Side-chain changes in a minibinder against a Thermobacillus LytTR-type protein

The binder covered a largely hydrophobic surface of an HTH LytTR-type domain-containing protein from Thermobacillus, formed by several strands, a loop and a neighboring helix, with a few polar and charged residues among the greasy ones. All structures and binding effects here were computed, not measured.

Target sequence: MVVARDEDGKSGLVELDVMEILKFTTDKTRILIHTKNDVYYFPFDSLEKIQNVLQALNLPFVRADRGNLVNIDKVIEIDEKYAKVYFEGDKPGELGKEATVSRPTNYRRILDLFRERQGRKNE

Starting binder, 69 residues: NFPSNLSKFEIFVESFIDMIAKKLGIKKVSKKTIKKVIKEAEKYGDDLADSPEKLKKLIKKARKIIKSQ

In silico complex, binder last:
């Protein structure tokens, strides 16, 4: 996936492995791309556009709320009390970056997908 | 705000090609092949990313183009 190193693209473009991406967020009509330790930029103006592309390619990205599109394959824990997902931190099993989840619209689906993925790992 | 040497549409299509090629196990897509996929994508217009149906159709054509390079 071709992405920018900074908001205005002055530092050039890089290729990311899309499966290293933890989440896409939007803040000000821009898409931020979050990896374990870094943040990059993409020239789309909405999460819906990137969601459509990733889903058409059968990549495991799911909408968590208006501002978060998450890689369900990178989620290691779900916090039911605060409706959040956590990605892995610097050490195995350690909690790192997080994303909020909309309870009315997305929480049940994300929980089901997470549990389904955990079941596949046990096969 | 992206570098002026590539349009937003071209960056989108190159990212799209990269993701398809990786799923196919293809390390590199030639510039000629990239141009072919861009021309194909242009047929769908500016609203391509808004349409899951157009994206599915483009994916099928792009896979064939990339495989045949």
């Amino acid at each position: 996936m071709v992405v920018a190193r900074d908001e205005d693209g002055k530092s050039g473009l890089v290729e990311l492995d899309v499966m290293e991406i933890l989440k896409f967020t939007t803040d000000k009509t821009r898409i931020l791309i979050h990896t374990k330790n870094d943040v990059y930029y993409f020239p789309f103006d909405s999460l819906e556009k990137i969601q459509n592309v990733l889903q058409a390619l059968n990549l495991p990205f799911v909408r968590a709320d208006r501002g978060n599109l998450v890689n369900i394959d990178k989620v290691i824990e779900i916090d039911e009390k605060y409706a959040k997902v956590y990605f892995e931190g610097d050490k195995p099993g350690e909690l790192g970056k997080e994303a909020t989840v909309s309870r009315p619209t997305n929480y049940r689906r994300i929980l089901d997908l997470f549990r389904e993925r955990q079941g596949r790992k046990n096969e | 705000n992206f570098p002026s040497n590539l349009s937003k549409f071209e960056i989108f299509v190159e990212s799209f090609i990269d993701m398809i090629a990786k799923k196919l196990g293809i390390k590199k897509v030639s510039k000629k092949t990239i141009k072919k996929v861009i021309k194909e994508a242009e047929k769908y217009g500016d609203d391509l990313a808004d349409s899951p149906e157009k994206l599915k159709k483009l994916i099928k054509k792009a896979r064939k183009i990339i495989k045949s390079q």

The binder's first helix ran across target M1, V2, F42, P43, F44, V53 and L57, while its third helix met target N52, V53, A56 and L57. Each trial was compared with the parent, the best design up to that point.

Trial 1 changed F to I at position 16, where the first helix rested against target V53. This left a stronger predicted binder, which became the parent. Isoleucine kept that contact, binder K22 gained a salt bridge to target D17, and the N-terminal loop lost some packing. The smaller side chain may have let the helix settle better.

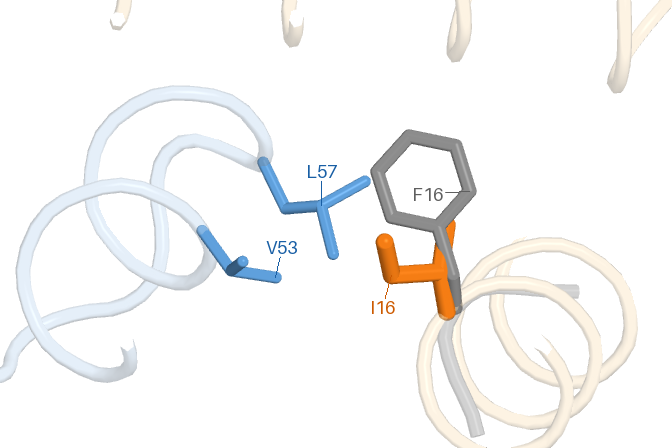
F to I at position 16 near target V53 and L57, with the old side chain gray, the new one orange and target residues blue. Each close-up shows one of several predicted models, with close polar atoms joined by dashes; only those that persist from model to model count as bonds in the text.

Trial 2 changed S to N at position 51, a loop residue that grazed target N52. Per the model, affinity probably did not change, and the parent stayed. Asparagine found no steady partner, and binder P52 lost its contact with target N52 at no apparent cost.

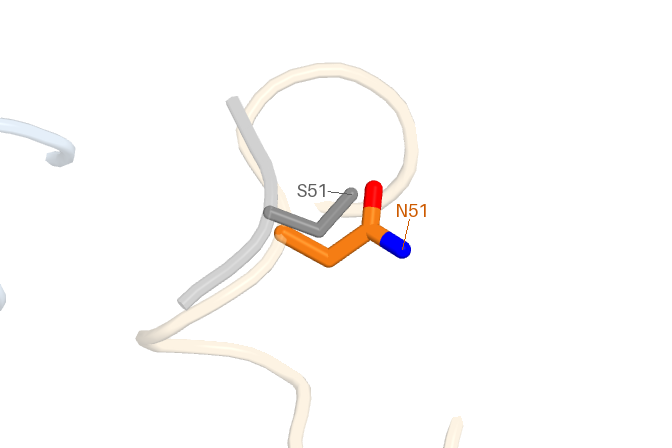
S to N at position 51, with no target residue close enough to draw.

Trial 3 changed S to Y at position 15 and K to F at position 23, both in the first helix. Serine had touched target M1 and F42 and hydrogen-bonded to the V2 backbone; lysine had touched target L59 and bonded to the L57 backbone. Calculations indicated that the pair strongly disfavored complex formation, so it was dropped. Tyrosine reached more target residues, but phenylalanine lost the L57 bond and binder D18 lost its bond to target M1. Crowding at 15 was plausible, though either change could have been responsible.

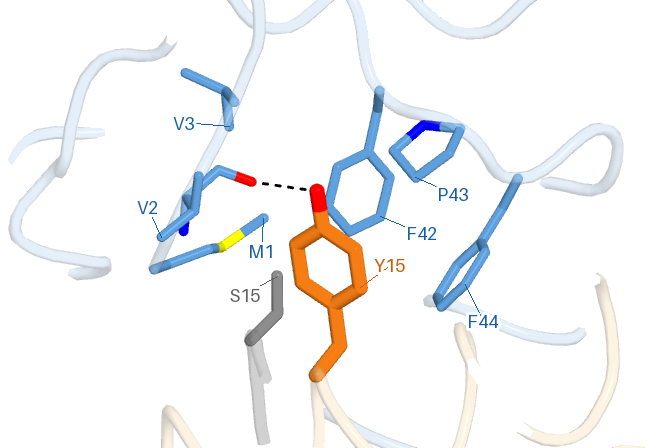
S to Y at position 15 among target M1, V2, V3, F42, P43 and F44.

Trial 4 changed F to W at position 12, a first-helix residue lying against target F42, F44 and V53. The variant was predicted to bind more loosely and was set aside. Tryptophan kept F44 and V53 but lost F42, suggesting that the larger ring fitted this hydrophobic patch less well.

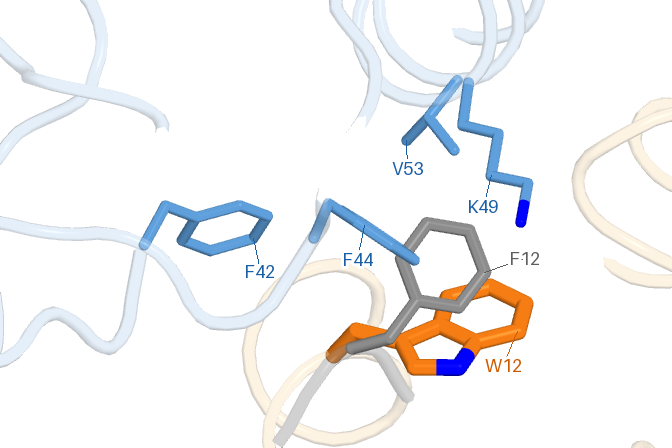
F to W at position 12 beside target F42, F44, K49 and V53.

Trial 5 changed D to S at position 50, in the loop skimming target K49 and N52. The result was an equally good binder in the model, so the parent was kept. Serine made the same faint contacts, and the negative charge had apparently contributed little.

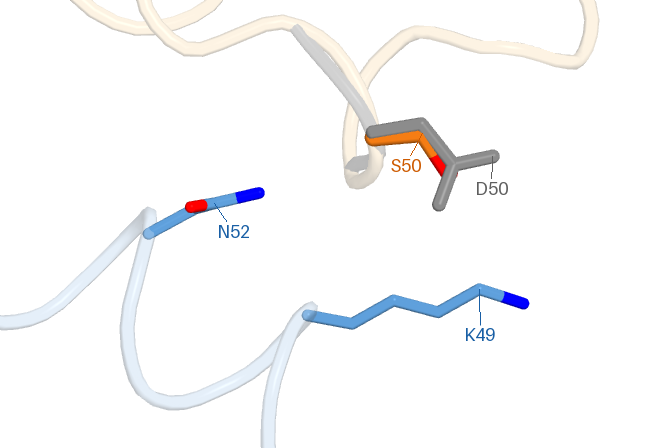
D to S at position 50 near target K49 and N52.

Trial 6 changed K to H at position 23, replacing the lysine that bonded to the target L57 backbone and touched L59. Predicted affinity stayed about level, and lysine remained. Histidine made no lasting target contact, so those interactions seemed dispensable.

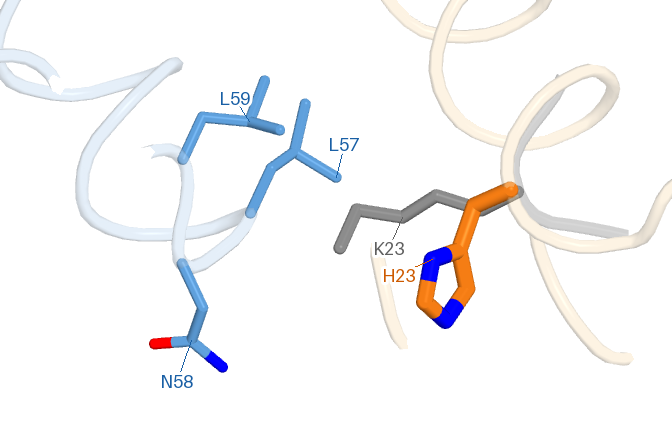
K to H at position 23 near target L57, N58 and L59.

Trial 7 changed K to Q at position 23, replacing the same lysine beside target L57 and L59. Calculations indicated that this favored complex formation, and it was carried forward. Glutamine kept the backbone bond without the L59 contact, and binder P3 met target G9. A neutral amide may have supplied that bond without the cost of stripping water from a charge.

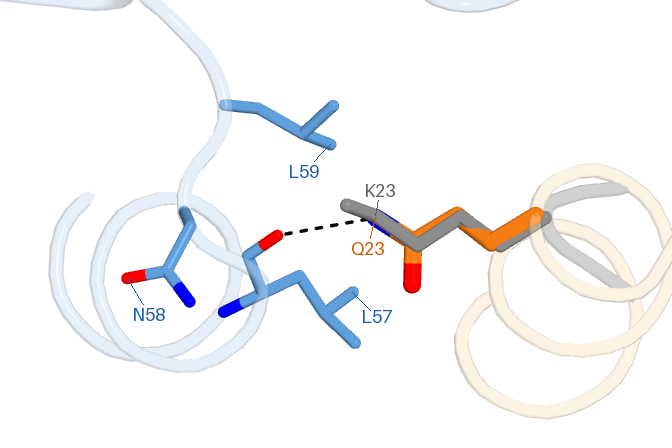
K to Q at position 23 near target L57, N58 and L59.

Trial 8 changed A to D at position 49, a loop residue that touched target K49 and hydrogen-bonded through its backbone to target N52. Modelled binding was looser, so alanine stayed. Aspartate formed a salt bridge with K49, but the N52 bond disappeared. An exposed ion pair was perhaps poor compensation for it.

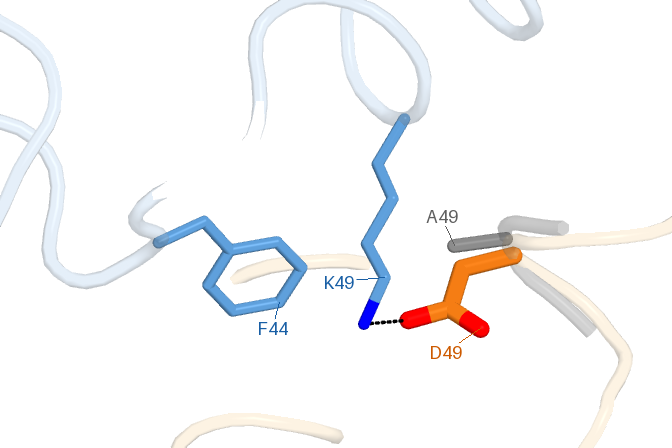
A to D at position 49 beside target F44 and K49.

Trial 9 changed D to L at position 18, where the first helix touched target M1, bonded to its backbone and put a negative charge near target E15. This left a comparable predicted binder, and the parent stood. Leucine leaned on E15 instead, and binder E14 met target V2. Relief of charge repulsion may have balanced the lost hydrogen bond.

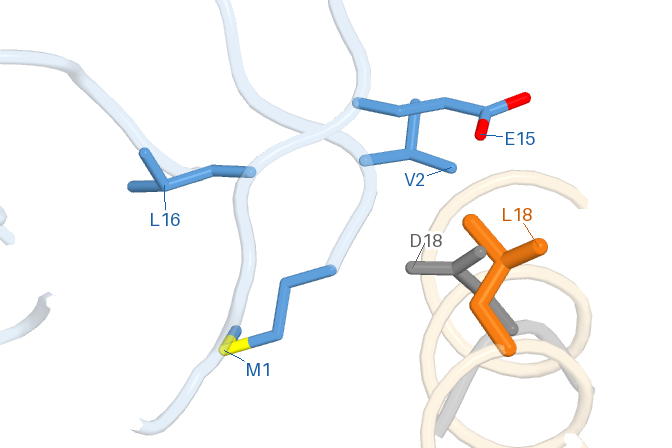
D to L at position 18 near target M1, V2, E15 and L16.

Trial 10 changed L to Y at position 6, a loop residue brushing target L13, and I to W at position 16, against target V53. Per the model, the pair probably lowered affinity sharply, and neither was kept. Tyrosine settled against L13 while binder I11 lost it; tryptophan still touched V53, and binder I20 reached target L57. Either bulky ring could have disturbed the fit.

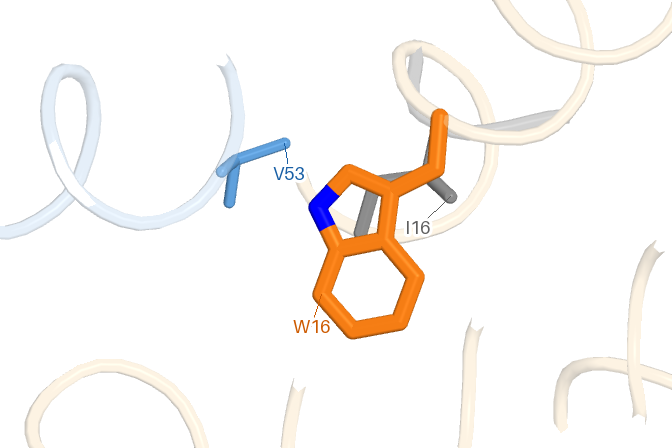
I to W at position 16 beside target V53.

Trial 11 changed N to S at position 1, which had no steady target partner. Calculations indicated a neutral effect on complex formation, and the parent was retained. Serine only grazed target D8, as might be expected of a loose chain end.

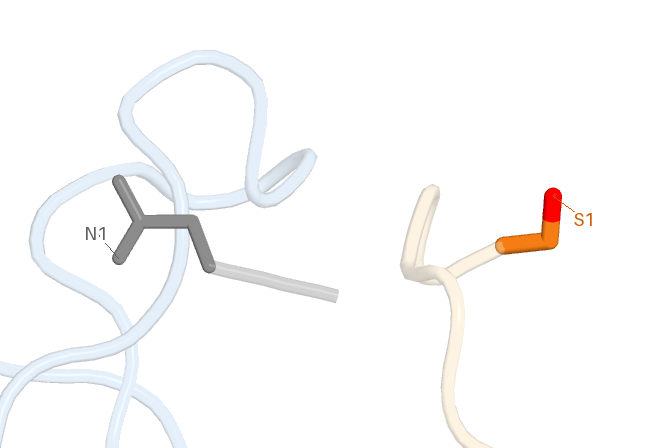
N to S at position 1, with the old binder overlaid on the new pose and no target residue close enough to draw.

Trial 12 changed S to R at position 15, beside target M1, V2 and F42, and R to K at position 63, a third-helix residue just reaching target L57. Binding was predicted to be far looser, and the pair was discarded. Arginine kept the V2 bond and F42 but lost M1, lysine had no steady contact, and the binder shifted on the target. The long charged side chain at 15 was the likelier cause, although it was not tested alone.

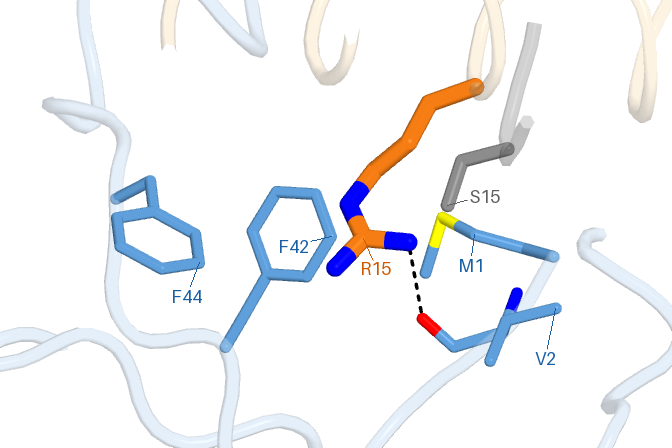
S to R at position 15 among target M1, V2, F42 and F44.

Trial 13 changed F to L at position 12, then against target F44 and V53, and E to L at position 14, where the same helix lightly touched target V2. Together they gave a stronger predicted binder and the new parent. Binder L12 kept only F44, L14 remained marginal, and I20 gained target L57. A smaller residue at 12 may have eased packing, or leucine at 14 may have steadied the helix; their effects could not be separated.

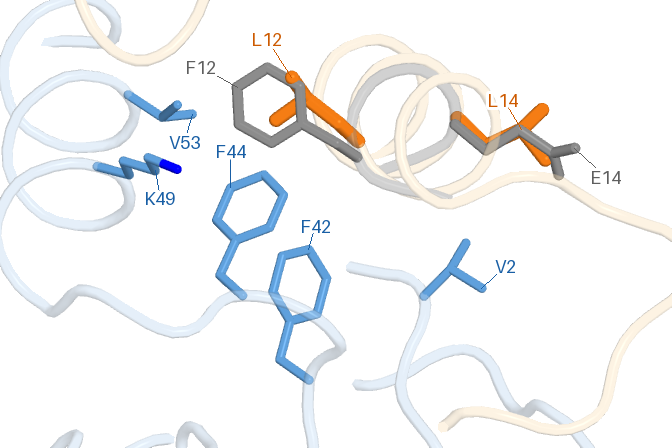
F to L at position 12 and E to L at position 14, with target V2, F42, F44, K49 and V53.

Trial 14 changed N to R at position 1, then grazing target D8, and S to D at position 15, which touched target M1 and bonded to the V2 backbone. Per the model, affinity probably fell, so the parent stayed. Arginine had no steady partner, aspartate kept serine's contacts, and binder I11 lost target L13. Partly burying a charge at 15 may have been costly, but the contacts did not settle this.

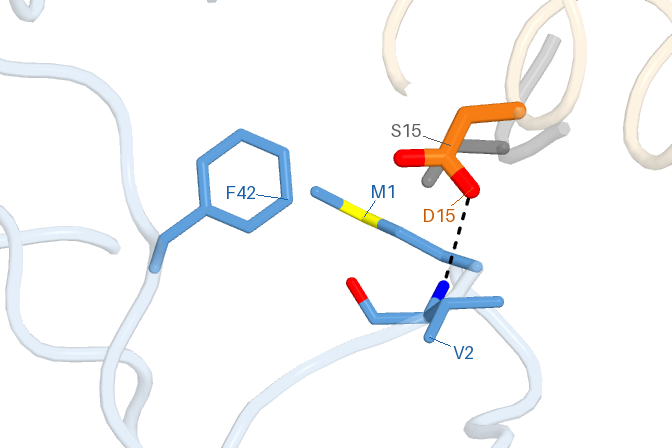
S to D at position 15 beside target M1, V2 and F42.

Trial 15 changed P to D at position 3, in the N-terminal loop at the edge of target L13. The computed effect on complex formation was neutral, and proline was kept. Aspartate made equally little contact, consistent with a peripheral position.

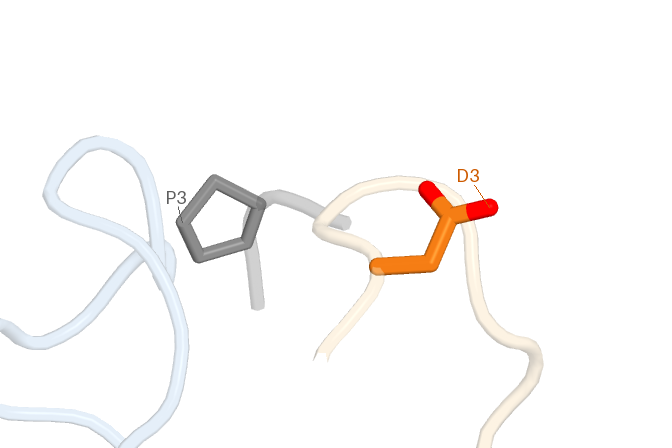
P to D at position 3, with the old binder overlaid on the new pose and no target residue close enough to draw.

Trial 16 changed only I to W at position 16, against target V53. Predicted binding was far looser, and isoleucine stayed. Tryptophan still touched V53, but packing rearranged along the helix: binder I11 lost target F42 as L12 gained it, and binder M19 lost target L54. The ring was probably too large for the helix to sit properly, which could also explain trial 10.

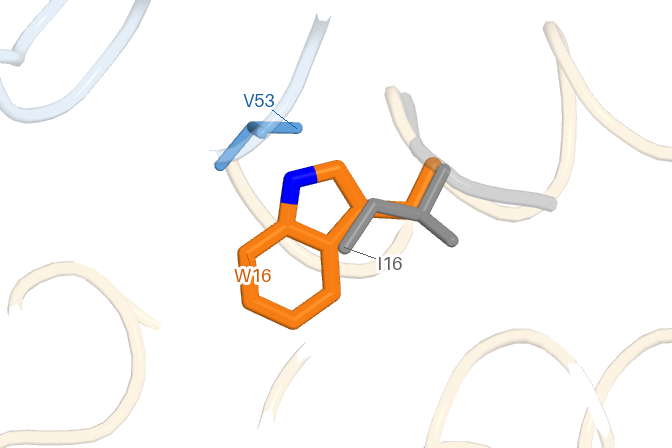
I to W at position 16 beside target V53.

The best design in the series came from trial 13 and was predicted to bind far better than the start. It carried F to L at position 12, E to L at position 14, F to I at position 16 and K to Q at position 23, and its interface was modelled with confidence.

Final binder: NFPSNLSKFEILVLSIIDMIAKQLGIKKVSKKTIKKVIKEAEKYGDDLADSPEKLKKLIKKARKIIKSQ

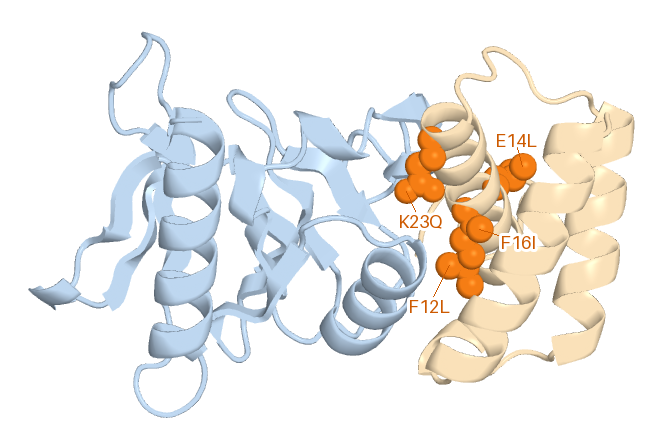
The final complex, with the target pale blue, the binder pale orange and side chains that differ from the start as orange spheres.

Against this target, the predictions favored a helical face of medium-sized hydrophobic residues. Binder I11 covered target V2, L13, F42 and P43, binder L12 met target F44, and binder I16, M19, I20, L55 and I59 lined the target helix around V53 and L57. Isoleucine beat both aromatics tried at 16, whereas the leucines at 12 and 14 were supported only as a pair.

Around that face, the predictions favored a small, neutral serine at binder position 15 and glutamine at 23, both bonding to the target backbone, and alanine at 49, whose backbone bonded to target N52. Binder positions 1, 3, 18, 50 and 51 tolerated the single changes tried. The predictions argued against tryptophan at 12 or 16, aspartate at 49 and, less certainly because they always came with a second change, bulky or charged residues at 15.